The starting design was an 80-residue minibinder that lay against curlin from Alphaproteobacteria, pairing its seventh strand with a strand of the target. All structures and binding outcomes described here came from computational prediction, and none was measured.

Target sequence: MSFSLKTLKIAGAAAVASLSLAGMNTAAQADAQLSGQLSIGIQGSNAEENAAIANGLFLYALFQGLNGDTAMLQQLGNGNAASLSQGGFGNFGIVEQNGDGHTASLDQSGNQNAFGLFQFGEGATGHVSQSGSGQSGLLFQFGF

Starting design: PEVLYQDDDFLLLSKGDYNYLFIKDGRVVQYEKPPIDSGEPNVDISYDVKYDEKNNTVYVIEVAVAKDISYEFIWIIKLN

The two are predicted to dock like this:
Amino acid sequence: MSFSLKTLKIAGAAAVASLSLAGMNTAAQADAQLSGQLSIGIQGSNAEENAAIANGLFLYALFQGLNGDTAMLQQLGNGNAASLSQGGFGNFGIVEQNGDGHTASLDQSGNQNAFGLFQFGEGATGHVSQSGSGQSGLLFQFGF
Amino acid sequence: PEVLYQDDDFLLLSKGDYNYLFIKDGRVVQYEKPPIDSGEPNVDISYDVKYDEKNNTVYVIEVAVAKDISYEFIWIIKLN
């Protein structure tokens, strides 16, 4: 697993846009609204990495006490929308939304694939289509 | 200052801890750079700027792809 621990430090603290140039906005209205999201994707590059990611997802699900055989959906907060669709066999999917106003979709096809989609903050939008065989990935999103 | 992106309508400059988006109509939007360190040598960061005229919204998109990790920052700038 080569996931950077620094990317976890920005979970709950999205990159903040600043309008600190008040003098520059004197000629134009200072009325732009800034929001955004950071997405961090991780994809296994060989069989060992794919297995490590998949096992991590299985262990996470077990530790959370969630009872999905092939899929888990957990929504913590308000206004979250998710869809999870699986074709083929042996696929494992997690969608977790922490916070408000998130939209997520995970569409898995093929066989023996694993994916975890995790959203934090507010208003993140993510769409993941996964196919292939024995592929594992993660997507972390932080909305602000 | 470094030019990150330029077309006929937009100029995106990097200076210090900030990026500056210059819009053809004269507006300038400043935002802080993301506190992300890729840590990978030879990682190219690409920038794009998209304008949704219907919603008067500018998207600034920063993407970096490395071995098994990638990131995408999208700033959503709704203009008045």

The paired strands ran antiparallel. Binder residues D68, S70, E72, I74, I76 and K78 formed backbone hydrogen bonds with target Q43, G41, S39, Q37, S35 and Q33, respectively. Between them, binder Y71, F73, W75 and I77 rested against the hydrophobic target residues I40, L38, F144 and L34. Binder N80 hydrogen-bonded to target D31, and binder I36, in a loop, touched target I10. Each design below was compared with the parent, meaning the best design up to that point, and all replacements were in the binder.

The first design combined D to N at position 68 with F to L at position 73. D68, in the loop before the pairing strand, had placed its negative charge near target E49, while F73 had lain against target L38. The result was a better predicted binder and became the parent. N68 kept the backbone pairing and added hydrogen bonds to target E49 and the backbone of Q43, and L73 reached target F144 as well as L38. The pose shifted, and binder I77 left target L34. Relief of charge repulsion plausibly helped, although the two replacements were not tested separately.

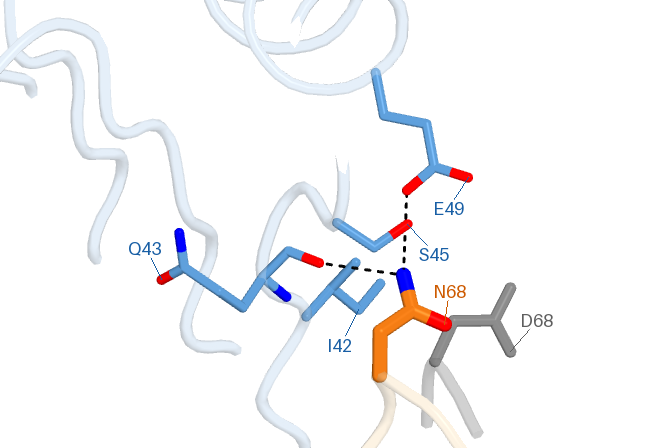
D to N at position 68, with the old side chain in gray overlaid on the new pose, the new one in orange, and target I42, Q43, S45 and E49 in blue. The close-ups each come from a single predicted structure, whose polar contacts are dashed; the description keeps to bonds found in a majority of the models.

F to R at position 22 altered a third-strand residue that had no lasting contact with the target. Predicted binding was about the same, and the parent was kept. The pose moved, but arginine also stayed clear of the target, which probably explains why so different a side chain was tolerated.

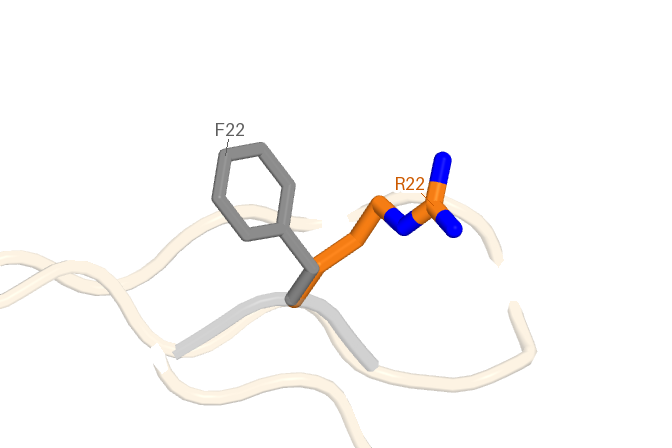
F to R at position 22, with no target residue near enough to show.

At the start of the pairing strand, I to D at position 69 replaced a side chain that had only grazed target I40, G41 and I42. This design was a far poorer predicted binder and was discarded. Aspartate still brushed G41 and I42, but the binder shifted and its N68 lost the extra hydrogen bond to the backbone of target Q43. A carboxylate is costly to shield from water, so it may have been ill suited to these nonpolar neighbours.

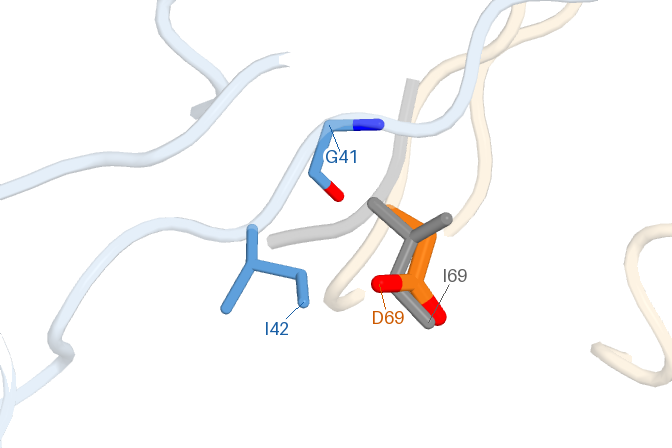
I to D at position 69, beside target G41 and I42.

L to A at position 13 and K to M at position 15 were made together in the second strand, where neither original residue engaged the target. They gave a poorer predicted binder and were not retained. The new residues made no stable target contact either, though the pose changed and binder I77 regained target L34. The contacts do not explain the loss, which might have arisen within the binder's own fold.

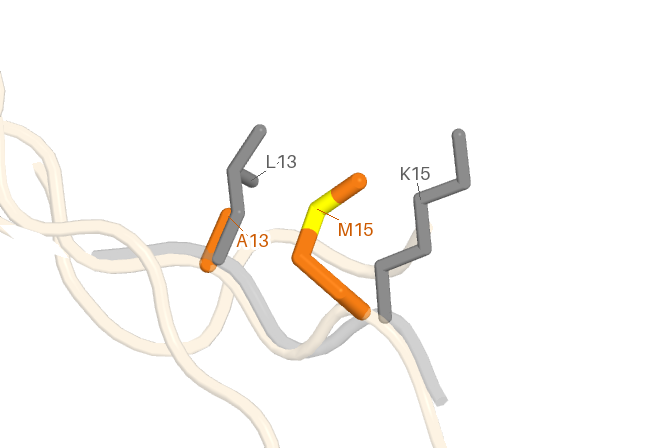
L to A at position 13 and K to M at position 15, with no target residue in range.

P to F at position 1 changed the binder's N-terminus, which had no persistent partner on the target. The design was neither a better nor a poorer predicted binder, so the parent stood. Phenylalanine found no partner either. The hydrogen bond from binder N68 to target E49 disappeared, suggesting that this bond was dispensable.

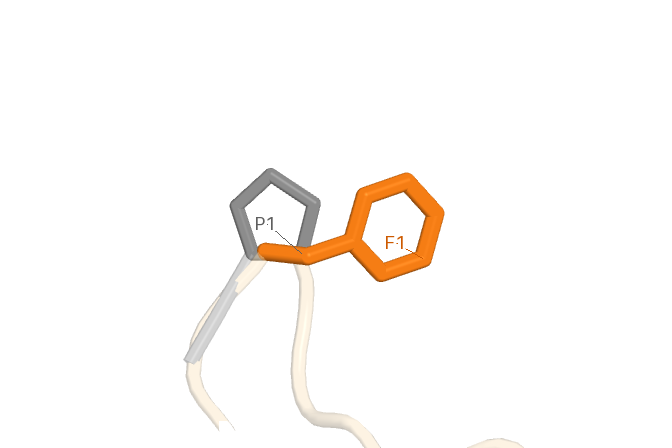
P to F at position 1, with no target residue close by.

Another design paired Q to F at position 6 with L to I at position 13, at sites in the first and second strands that lay outside the interface. It was a comparable predicted binder and was not adopted. Both new residues likewise remained outside the interface. Isoleucine preserves the bulk of leucine, which may have made it an easy substitute.

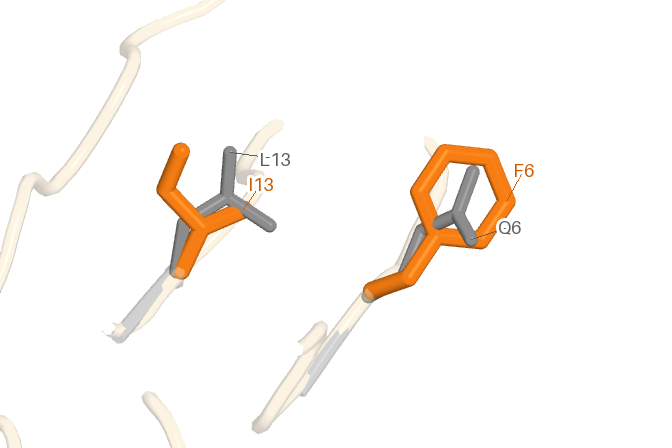
Q to F at position 6 and L to I at position 13, with no target residue near enough to draw.

L to I at position 73 moved the branch point of a side chain that touched target L38 and F144. Predicted binding changed little, and leucine stayed. Isoleucine reached only L38. Binder I77 took over from binder V29 in contacting target L34, and binder N68 lost its bond to target E49. A hydrophobic contact with L38 appeared sufficient at this position.

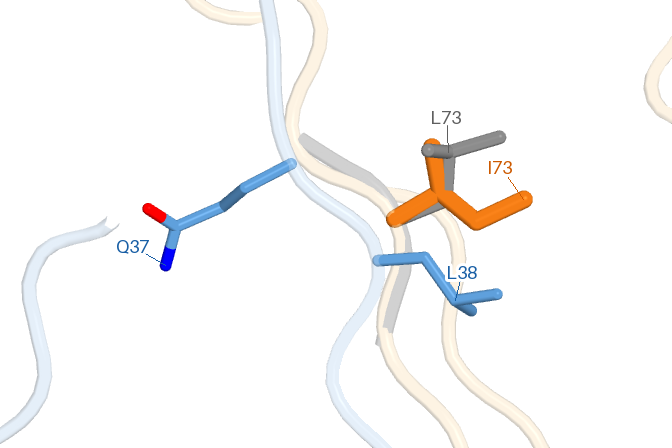
L to I at position 73, beside target Q37 and L38.

I to E at position 76 put a charge where isoleucine had paired with the backbone of target S35 and lain across S35 and G36. The design was about as good a predicted binder as the parent, which was retained. Glutamate kept the backbone hydrogen bond but gave up the side-chain packing, implying that this packing contributed little.

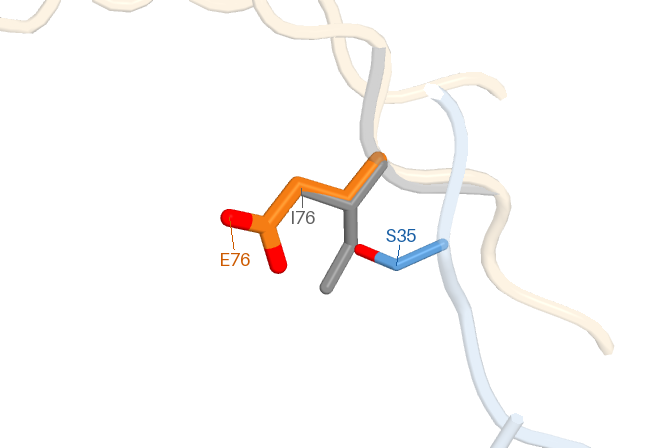
I to E at position 76, beside target S35.

I to S at position 76 exchanged the same isoleucine, over target S35 and G36, for a small polar residue. This too gave a similar predicted binder and left the parent in place. The pose shifted, and serine held only the backbone bond to S35. Side-chain size seemed unimportant here, as expected if the main chain supplied the useful interaction.

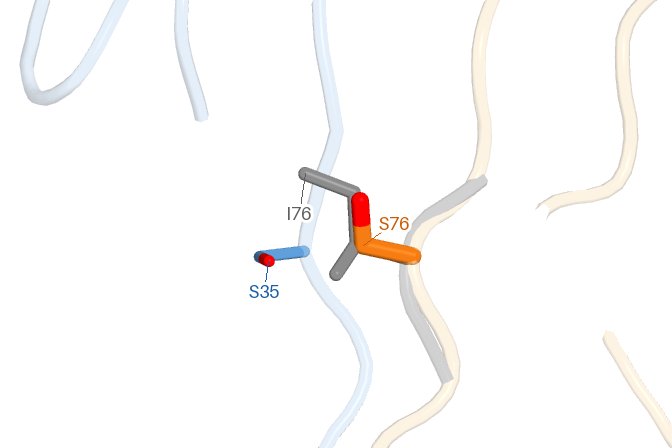
I to S at position 76, beside target S35.

With I to M at position 76, a flexible hydrophobic side chain took the place of the branched one on target S35 and G36. Predicted binding was again level, and the replacement was not kept. Methionine preserved both the backbone bond and the packing, yet fared like glutamate and serine, supporting the view that this position was permissive.

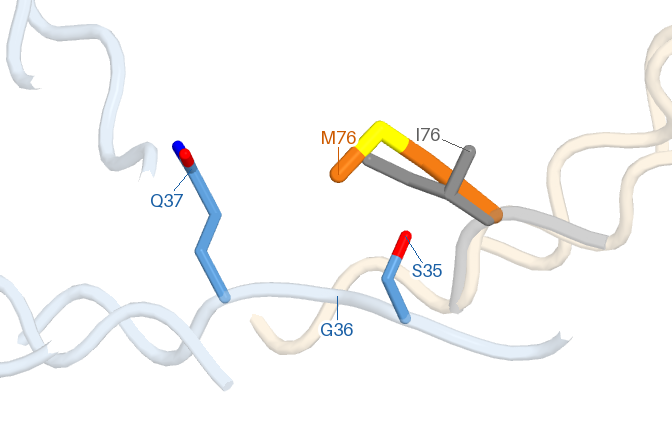
I to M at position 76, beside target S35, G36 and Q37.

I to T at position 74 affected a residue whose contact was a backbone hydrogen bond with target Q37. The outcome was an equivalent predicted binder, and the parent was unchanged. Threonine maintained that bond. Like isoleucine it is beta-branched and suits a strand, so it probably supported the pairing equally well.

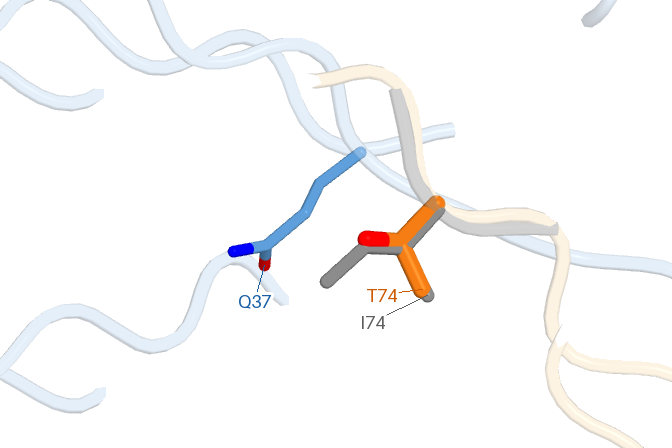
I to T at position 74, beside target Q37.

L to I at position 11 was combined with V to H at position 29. Binder L11 had no regular target contact, whereas V29, in the fourth strand, leaned on target L34. A poorer predicted binder resulted, and both replacements were dropped. In the shifted pose, I11 remained out of contact and H29 touched and hydrogen-bonded to target Q29 instead of meeting L34. Trading a hydrophobic contact for a polar one may have been unfavorable, but an effect of position 11 could not be excluded.

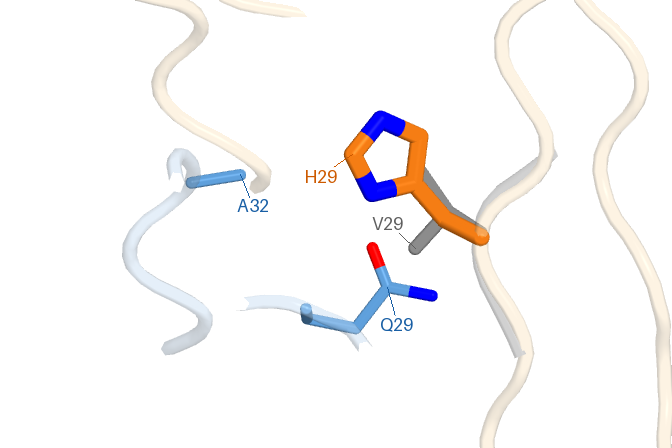
V to H at binder position 29, beside target Q29 and A32.

The next design carried I to W at position 69 and W to K at position 75. I69 had skimmed target I40, G41 and I42, and W75 had covered target L34 and F144. Together they left predicted binding about where it was, and neither was carried forward. W69 lightly touched target G41, I42 and Q43, while K75 kept only L34. As the binder moved, its K67 met target S45 and its I77 met L34, possibly offsetting the lost contact. Tolerance of tryptophan at position 69 suggested that the earlier difficulty lay with aspartate more than with losing isoleucine.

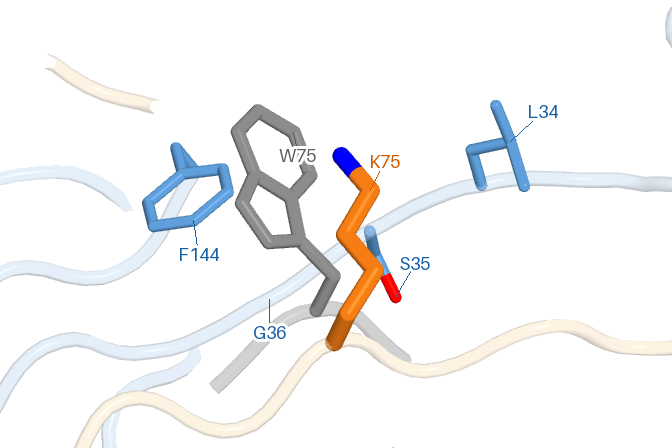
W to K at position 75, beside target L34, S35, G36 and F144.

L to M at position 73 replaced the leucine lying against target L38 and F144. As a predicted binder the design matched the parent and did not displace it. Methionine kept both contacts, and in an altered pose binder I77 again replaced binder V29 against target L34. The site apparently accepted several medium-sized hydrophobic side chains.

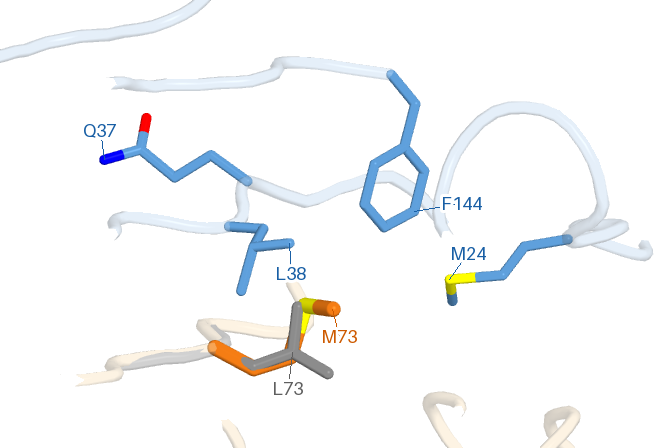
L to M at position 73, beside target M24, Q37, L38 and F144.

Near the end of the pairing strand, L to E at position 79 changed a residue in marginal contact with target D31 and A32. The design was a poorer predicted binder and was set aside. Glutamate stayed loosely beside the same residues, while a shift let binder N68 hydrogen-bond to target S45 and binder I77 touch target L34. Repulsion between the new carboxylate and target D31 was a plausible cause.

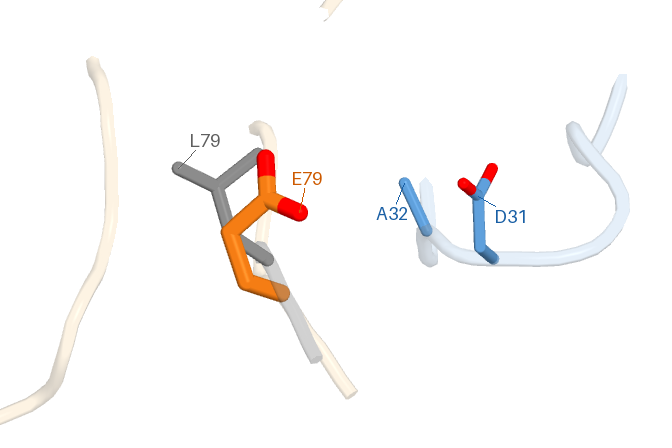
L to E at position 79, beside target D31 and A32.

P to I at position 34 fell in a binder loop, where proline had made no sustained contact with the target. This design was a better predicted binder and became the parent, adding I34 to N68 and L73. The pose adjusted, and isoleucine settled against target G23 and F144. It probably extended the hydrophobic cluster that binder L73 and W75 formed around F144, and removing proline's backbone constraint may also have helped the loop approach.

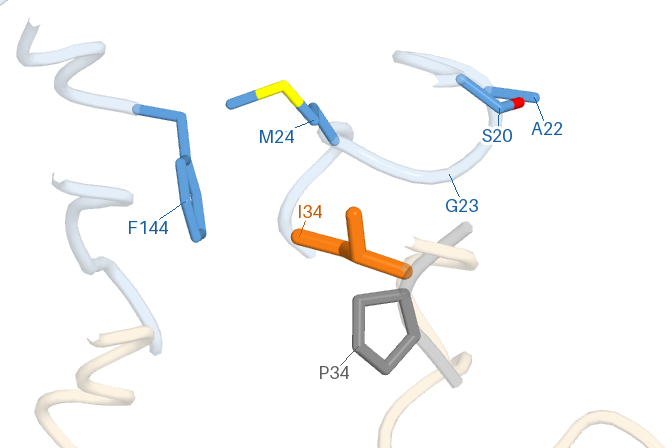
P to I at binder position 34, beside target S20, A22, G23, M24 and F144.

I to W at position 61 enlarged a sixth-strand residue that had no settled target contact. Against the new parent it was a similar predicted binder, and it was not kept. Although the pose changed, tryptophan formed no lasting contact, so its extra surface presumably added nothing to the interface.

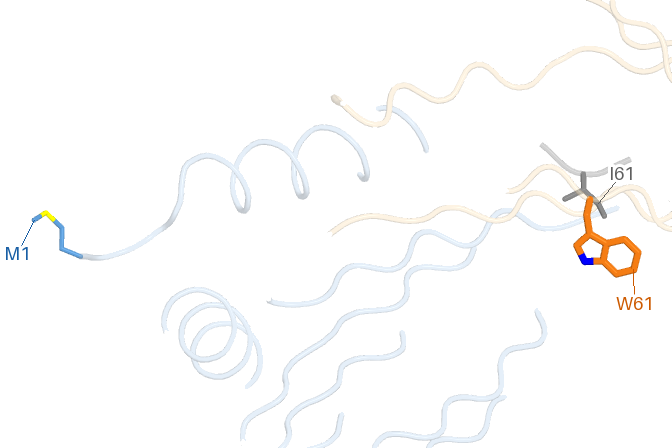
I to W at position 61, shown with target M1.

K to Y at position 67 lay in the loop before the pairing strand, where lysine had no consistent target partner. Predicted binding was essentially unchanged, and the parent remained. Tyrosine hydrogen-bonded to target E49, and in the shifted pose binder I34, E40 and I69 gained contacts with target L21, K6 and T7, respectively. However, binder I36 left target L38, and binder N80 lost a hydrogen bond to the backbone of target D31. The gains and losses may have cancelled.

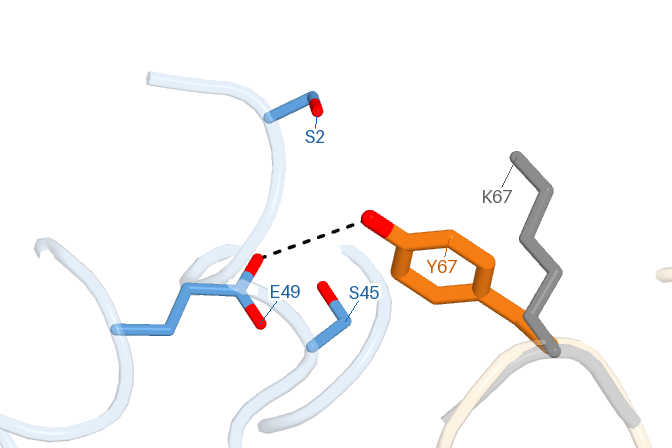
K to Y at position 67, beside target S2, S45 and E49.

V to T at position 65 was made together with W to L at position 75. V65, in the sixth strand, had not engaged the target, while W75 had rested on target L34 and F144. The pair produced a poorer predicted binder and was rejected. T65 made no stable contact and L75 kept both partners, but the pose moved, separating binder V29 and Y31 from target L34 and binder I34 from target F144. The wider hydrophobic cluster may thus have loosened. Because lysine at position 75 had been tolerated in another combination, the loss could not be assigned to removing tryptophan alone.

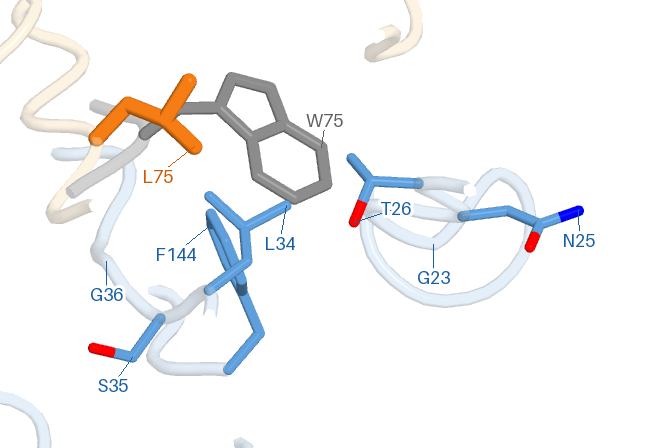
W to L at position 75, with nearby target residues including G23, L34 and F144.

The best design overall carried D to N at position 68, F to L at position 73 and P to I at position 34. It was a far better predicted binder than the starting design, and its interface was modelled with confidence.

Final design: PEVLYQDDDFLLLSKGDYNYLFIKDGRVVQYEKIPIDSGEPNVDISYDVKYDEKNNTVYVIEVAVAKNISYELIWIIKLN

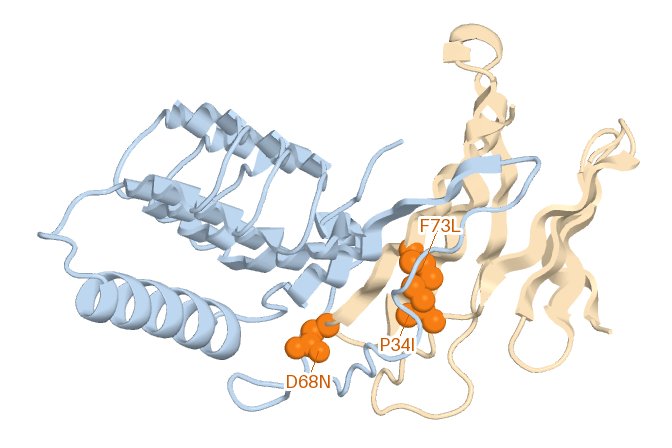
The whole final complex, with the target in pale blue, the binder in pale orange and the side chains that differ from the start as orange spheres.

Overall, the predictions favored a binder that paired a strand with target Q33 to Q43 through the backbones of positions 68, 70, 72, 74, 76 and 78, with binder N80 securing the end at target A30 and D31. Side-chain identity mattered little in the replacements tried at positions 74 and 76, both of which accepted polar residues. At position 68, near target E49, the favored designs carried a neutral amide in place of an acid.

The predictions also favored hydrophobic cover for target L34, L38 and F144. Binder V29, Y31 and W75 met L34; binder I36, Y71 and L73 met L38; and binder I34, L73 and W75 met F144. Leucine, isoleucine and methionine served similarly at position 73, while isoleucine at position 34 was the only replacement to improve predicted binding on its own. The clearest things to avoid were aspartate at position 69 and glutamate at position 79, even though both sites made only light contact. Paired replacements that put histidine at position 29, alanine at position 13 or leucine at position 75 were also disfavored, although the responsible member of each pair remained uncertain.